Design review of a nanobody against an HPr family phosphocarrier protein

The target is an HPr family phosphocarrier protein from Bacillales: MNKTYTIPFSEGLHARPASQFVQLVQDFDGHVQIDKEGKRINGKSVIHIMTLGAKKGDQLTIALTGEETAEAELFARLDDFFSA

The starting nanobody, numbered sequentially along its chain, is: QVQLQESGGGLVQAGGSLRLSCAASGSLFSINVMGWYRQAPGKQRELVAAIDSGGDTEYANSVKGRFTISRDNAANTVYLQMNSLKPEDTAVYYCNVMDISRSGDITNYWGQGTQVTVSS

Folding the sequences together gives this model.
């Protein structure tokens, strides 16, 4: 299952927003992929998130691969995280 | 408080190898990044290599293929294997740990630095 988000943070997905994102997804029992303009990275890797170069207004597609209920729960938390 | 202790620097001839080690004392959160930066005289400190707690890495282009970063999570220790050393690699090498709390707060710890000198 996947969803597309627009980055609302003035810092982009860097520094504190990047670290908060990793904390949200760290314990998800499954795979987390972030796609930005065809560049695909591991969403649990704080290094790769910080080097992605994602800025305010960029669109990210987040793909979750795991148990269906766990995916829905994590997407609900991601909806709140990106609603800033 | 986390304190970092680097070791393994020194003088080596061009083409030689060195292995740097950095041990973190104290407790780290489960999500952290360990890495190495370097600073040559008159230059800005630059990233050399970093490795996160999950094992993903990043390297400066100037060291790719020559340097390898690794870590021992049980010992909270990061290593930098430096092969095919060049005079341009001469710098003070600093260990860095970026520790990330459960709330997402970032704390950076720095070592005191270890000199690496590569003679031609």
């Amino acid at each position: 299952m996947n969803k597309t988000y627009t980055i609302p943070f003035s810092e982009g997905l860097h520094a504190r927003p990047a670290s908060q994102f990793v904390q949200l997804v760290q314990d998800f029992d499954g795979h987390v992929q972030i796609d930005k303009e065809g560049k695909r990275i591991n969403g649990k890797s704080v290094i790769h998130i910080m080097t992605l170069g994602a800025k305010k207004g960029d669109q990210l597609t987040i793909a979750l691969t795991g148990e269906e209920t766990a995916e829905a729960e994590l997407f609900a938390r991601l909806d709140d995280f990106f609603s800033a | 408080q986390v304190q970092l202790q680097e070791s393994g620097g020194g003088l080596v001839q061009a083409g030689g190898s060195l292995r740097l080690s950095c041990a973190a004392s104290g407790s780290l959160f489960s999500i952290n990044v360990m890495g190495w930066y370097r600073q040559a005289p008159g230059k800005q400190r630059e990233l050399v290599a970093a490795i996160d707690s999950g094992g993903d890495t990043e390297y400066a282009n100037s060291v790719k293929g020559r340097f390898t970063i690794s870590r021992d999570n049980a010992a909270n220790t990061v290593y930098l294997q430096m092969n095919s050393l060049k005079p341009e690699d001469t710098a003070v090498y600093y260990c860095n740990v970026m520790d990330i709390s459960r709330s997402g707060d970032i704390t950076n710890y720095w070592g005191q630095g270890t000199q690496v000198t590569v003679s031609s």

All structures here are modeled, and every effect on binding is a prediction drawn from them rather than a measurement.

The first candidate swaps Ile31Tyr in the binder's CDR1, and predicted binding is improved. Isoleucine lies against the target's helical Val22, Gln23 and Gln26. Tyrosine gives up Gln23 but reaches Val46 and hydrogen bonds to its backbone. A ring that covers both valines and ends in a hydroxyl probably outweighs the contact lost elsewhere, between binder Met98 and target Met50. This candidate becomes the parent, on which further swaps are made.

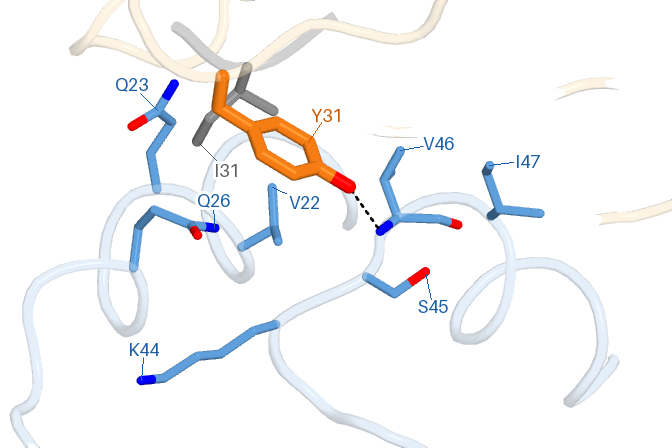
Ile31Tyr near target Val22, Gln26 and Val46, with the old side chain gray, the new one orange and target residues blue. Throughout, dashed lines are the polar contacts of just the one model drawn; only those that persist from model to model count as bonds in the text.

Pairing Tyr31Leu with Gly104Ser in CDR3 gives a poorer predicted binder. Leucine touches target Val22 and Gln23 but loses Gln26 and Val46, hydrogen bond included. Gly104's backbone bond to target Ser19 gives way to a serine that rests against Ser19 and Gln20 and bonds to the Gln20 backbone. Binder Met98 regains Met50, but Ile100 loses Gln23 and Ile106 loses Ser19, suggesting that CDR3 has shifted. Either swap could be responsible.

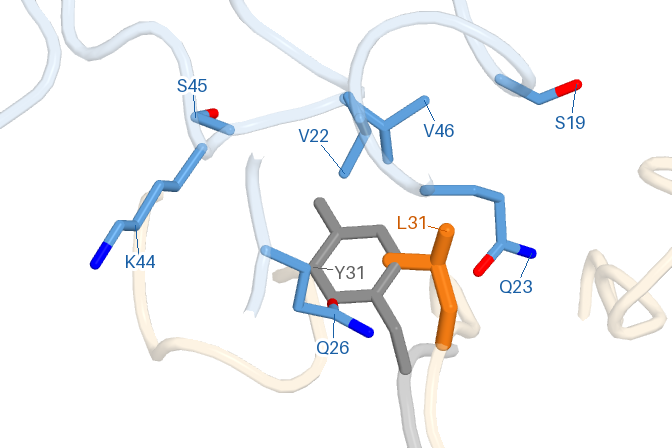
Tyr31Leu with target Val22, Gln23, Gln26 and Val46.

In CDR2, Asp56Thr with Glu58Tyr is predicted to weaken binding. The parent's Asp56 sits against target Ser45 and His48 and hydrogen bonds to Asn42, on a strand. Threonine keeps the first two contacts without the bond. Tyr58 retains the glutamate's contact with target Ile47 and adds Thr51. The missing bond or the ring's bulk may be the cost, but the pair does not separate them.

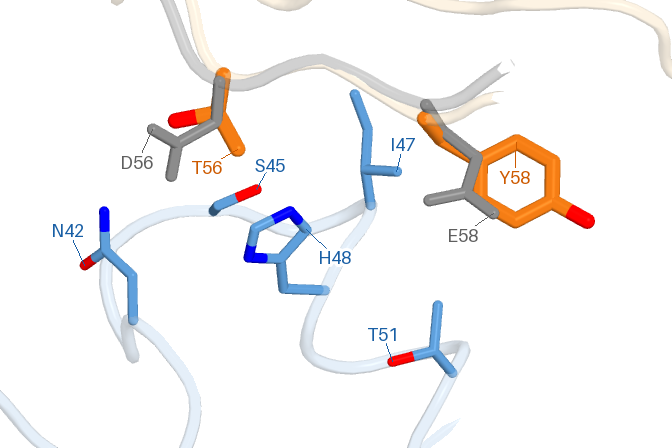
Asp56Thr and Glu58Tyr among target Asn42, Ser45, Ile47, His48 and Thr51.

With Ser103Gly alone, in CDR3, predicted binding is reduced. Serine only grazes target Arg16 and Gln20, and glycine grazes just Gln20. So small a change in contacts explains little; glycine may make the loop more flexible and costlier to order.

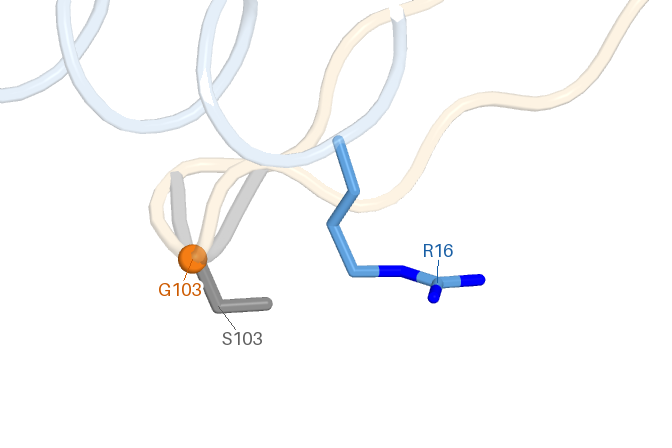
Ser103Gly beside target Arg16.

The next candidate combines Asp56Tyr with Met98Leu in CDR3 and is disfavored by the calculation. Tyrosine lies against target Asn42, Ser45 and His48 but lacks the aspartate's hydrogen bond to Asn42. Met98 brushes target Val46, whereas leucine makes no lasting contact, and binder Asp52 also loses Ile47. Losing the Asn42 bond is again a plausible cause, though not an isolated one.

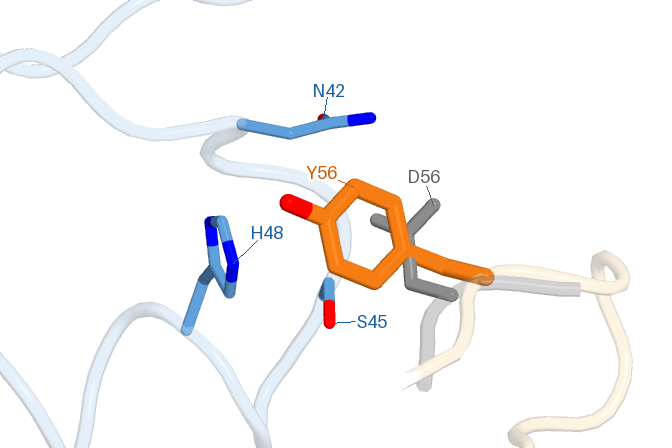
Asp56Tyr with target Asn42, Ser45 and His48.

Asp56Gln together with Asp105Tyr in CDR3 sharply reduces predicted binding. The model cannot place this nanobody reliably, so the new contacts are unknown. Glutamine lengthens the side chain that meets target Asn42, while tyrosine removes the negative charge that forms a salt bridge with target Arg16. Both ends of the interface change at once, and either might account for the drop.

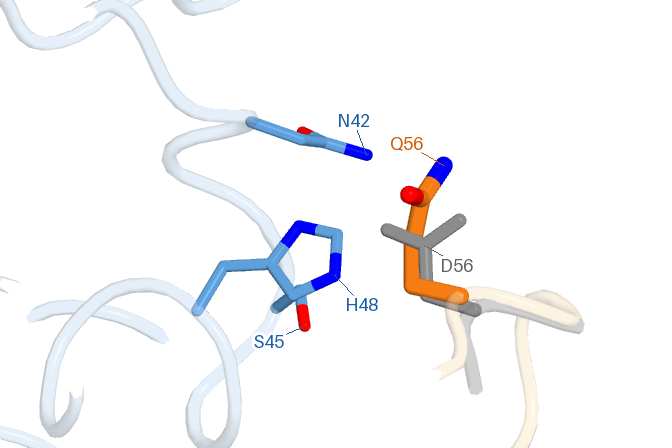
Asp56Gln near target Asn42, Ser45 and His48.

Ile100His, in CDR3, makes a far poorer predicted binder. Isoleucine nestles against target Ser19 and Gln23, with its backbone hydrogen bonded to Gln23. No dependable binding arrangement emerges for histidine. A flat, polar ring is presumably a bad substitute for a branched aliphatic group on this helix face.

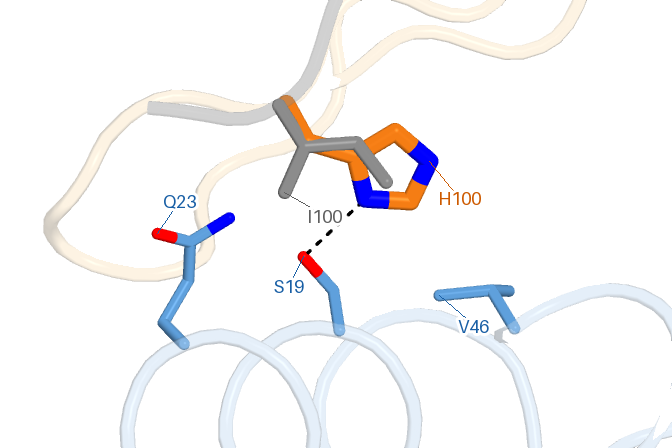
Ile100His with target Ser19, Gln23 and Val46.

The calculation strongly disfavors the CDR2 pair Asp52Glu and Asp56Ser. Asp52 hydrogen bonds to target Ser45 and touches Ile47; the longer glutamate keeps the bond but leans on Ser45 in place of Ile47. Ser56 loses the Asn42 bond and only skims Asn42, Ser45, Ile47 and His48. Together the swaps appear to loosen CDR2's fit around Ser45.

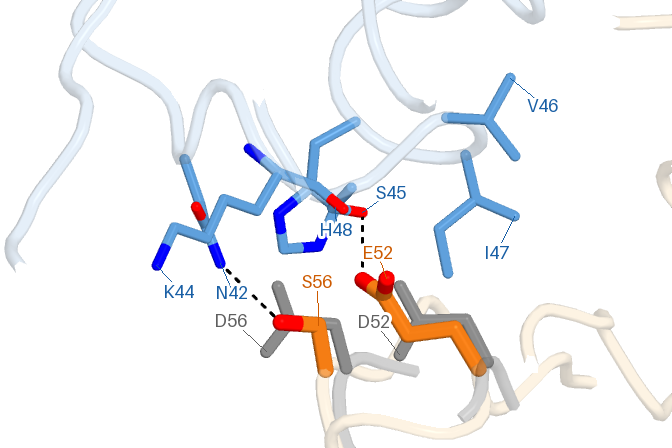
Asp52Glu and Asp56Ser around target Asn42, Ser45, Ile47 and His48.

Glu58Leu with Ser103Asn is predicted to strengthen binding. Position 58 moves its contact from target Ile47 to Thr51, a turn further along the helix, and Asn103 makes a backbone hydrogen bond to target Arg16, which serine merely brushed. Binder Asp52 loses its Ile47 contact. Leucine may suit the partly nonpolar threonine, and asparagine may steady CDR3, but neither can be credited alone. Both swaps pass into the new parent.

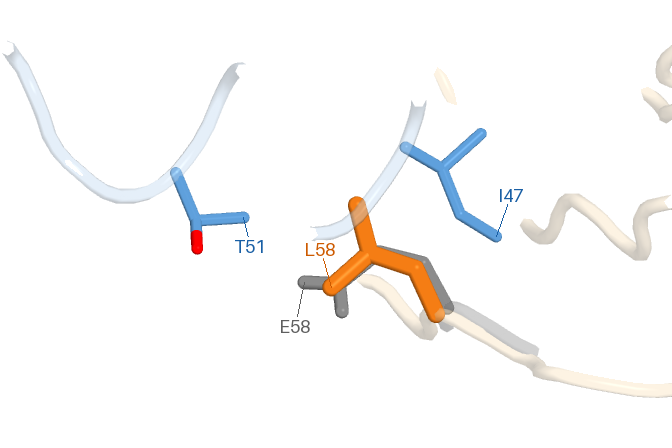
Glu58Leu beside target Ile47 and Thr51.

Ser101Asp in CDR3 leaves predicted binding essentially unchanged. Both residues hydrogen bond to target Gln23 through their backbone, which likely explains why the added charge matters so little. The parent keeps its serine.

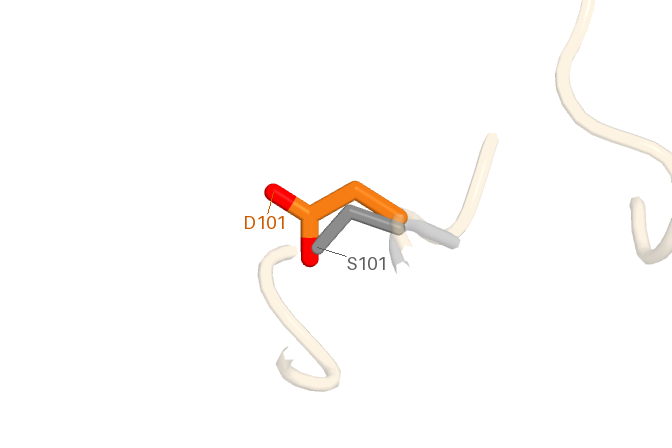
Ser101Asp, with no target residue close enough to be drawn.

For Tyr31Trp, predicted binding is greatly reduced. Tyrosine fits against target Val22, Gln26 and Val46, while the tryptophan variant yields no trustworthy complex. Its ring is larger and lacks the hydroxyl that can bond to the Val46 backbone, so being aromatic is apparently not enough here.

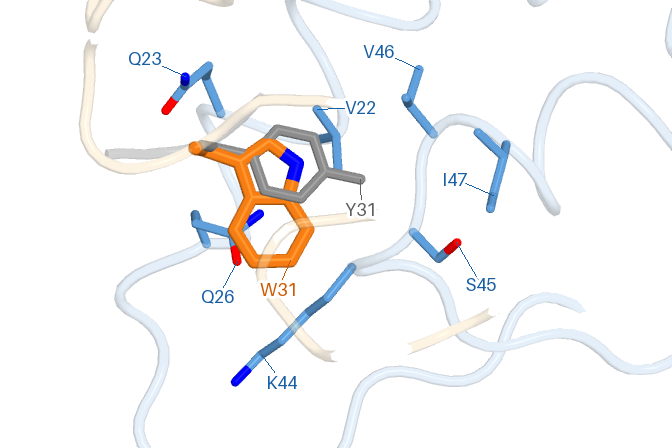
Tyr31Trp laid onto the parent's pose, with target Val22, Gln23, Gln26 and Val46.

Gly104Thr is strongly disfavored by the calculation. Glycine brings the CDR3 backbone close enough to hydrogen bond with target Ser19, and with threonine the model finds no convincing placement. A branched side chain may crowd the helix or resist the loop's bend. This raises the chance that Ser104 contributed to the earlier loss in predicted binding.

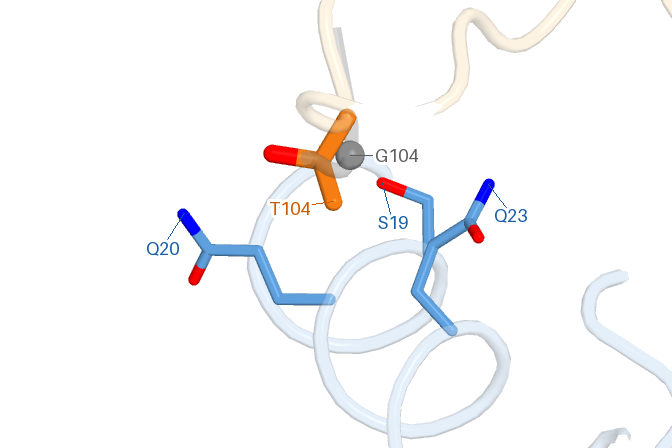
Gly104Thr near target Ser19, Gln20 and Gln23.

The Leu58Tyr candidate is a much poorer predicted binder. Tyrosine leaves target Thr51 for Ile47, and nearby binder Asp52 loses its hydrogen bond to Ser45. The ring seems to disturb the seating of CDR2. Tyr58 also appeared in an earlier disfavored pair, and here its predicted cost relative to leucine is isolated.

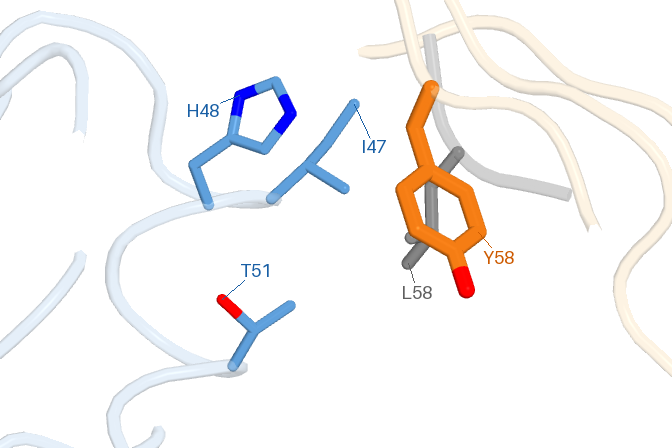
Leu58Tyr with target Ile47, His48 and Thr51.

Gly104Met is predicted to weaken binding severely. The parent's close backbone bond to target Ser19 gives way to a complex too uncertain to interpret. Methionine is flexible and unbranched, so with serine and threonine it suggests that the difficulty is having a side chain here at all.

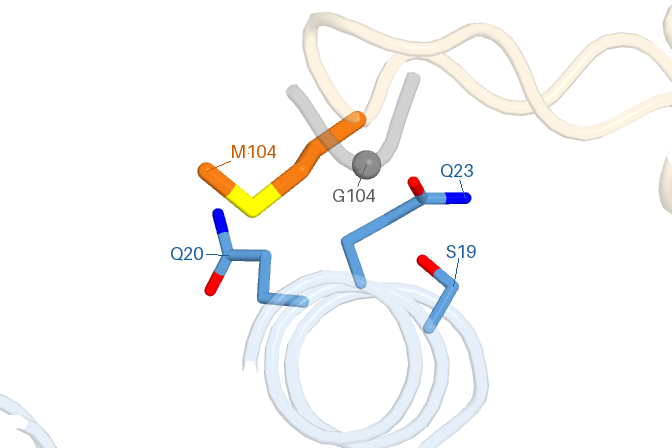
Gly104Met near target Ser19, Gln20 and Gln23.

Asp56Asn gives a better predicted binder. Like aspartate, asparagine hydrogen bonds to target Asn42 and rests against Ser45 and His48, so the contacts do not explain the gain. It preserves a shape that threonine, tyrosine, glutamine and serine all alter, and its neutral amide may cost less to withdraw from water than a carboxylate. This candidate becomes the parent.

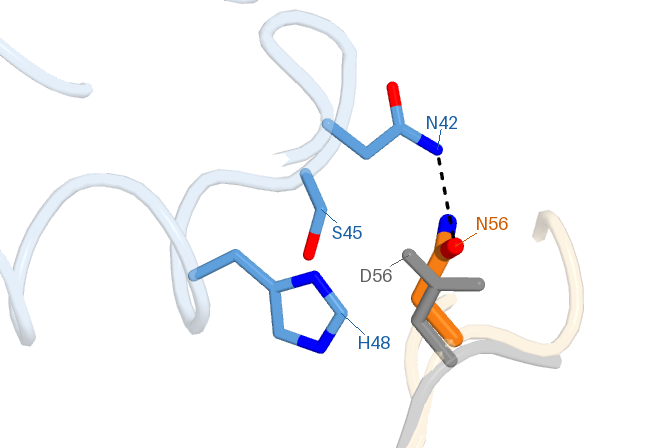
Asp56Asn with target Asn42, Ser45 and His48.

Combining Tyr31Gly with Thr57Leu in CDR2 reduces predicted binding heavily. The model settles on no reliable arrangement. Glycine strips away the side chain that meets target Val22, Gln26 and Val46, a likely cost given the other swaps at 31. Thr57 bonds to target His48 through its backbone, which leucine could in principle do too, but its effect is not tested separately.

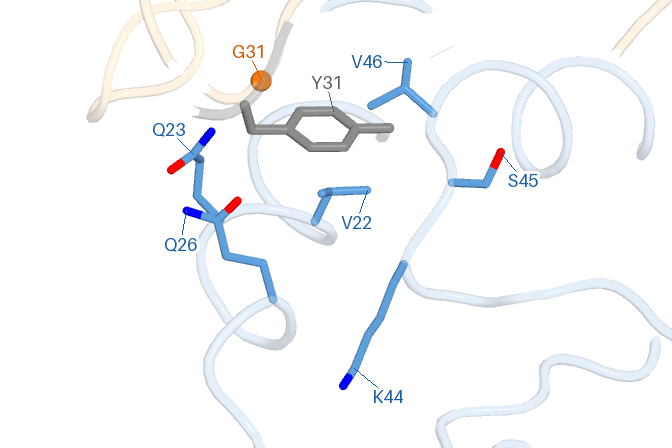
Tyr31Gly with target Val22, Gln23, Gln26 and Val46.

The best design overall carries Ile31Tyr, Asp56Asn, Glu58Leu and Ser103Asn. It is a far better predicted binder than the start, and its interface is modeled with confidence.

Its sequence is: QVQLQESGGGLVQAGGSLRLSCAASGSLFSYNVMGWYRQAPGKQRELVAAIDSGGNTLYANSVKGRFTISRDNAANTVYLQMNSLKPEDTAVYYCNVMDISRNGDITNYWGQGTQVTVSS

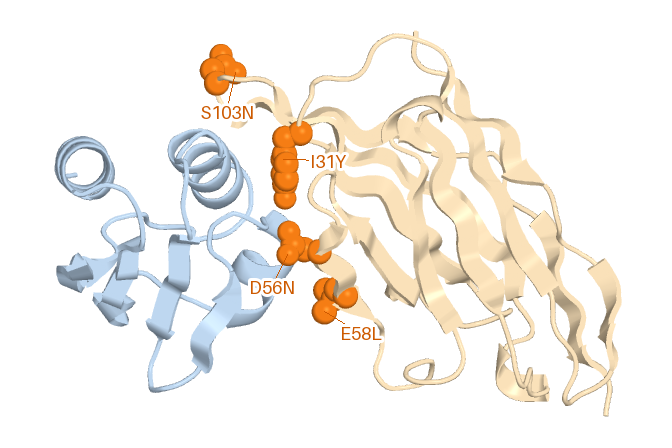
The final complex, with the target pale blue, the binder pale orange and side chains that differ from the start as orange spheres.

The predictions favor a binder that fits this largely helical surface with closely sized side chains. In CDR1 they favor tyrosine at 31, covering target Val22, Gln26 and Val46 and bonding to the Val46 backbone. Tryptophan is disfavored there, as are the pairs containing leucine or glycine. Binder Val33 and Ala50 supply small nonpolar groups against target Ile47, though neither is varied.

In CDR2 the calculation prefers a short, neutral amide at 56 for target Asn42, and leucine rather than tyrosine at 58, against Thr51. Binder Asp52's bond to Ser45 and Thr57's backbone bond to His48 look worth preserving, although both positions are changed only in pairs.

In CDR3 the predictions favor aliphatic isoleucine over histidine at 100, against target Ser19, Gln23 and Val46, and glycine at 104, where every side chain tried belongs to a poorer predicted binder. Position 101 tolerates serine or aspartate. At 103 glycine is disfavored, while asparagine is supported only alongside Leu58. Binder Arg102 and Asp105 form salt bridges with target Asp27 and Arg16, and Ile106 covers Ala15 and Ser19; none is tested alone, so keeping them is the cautious choice. The swaps to avoid, by these predictions, are chiefly those that add bulk where the fit is already close or give up a modeled hydrogen bond.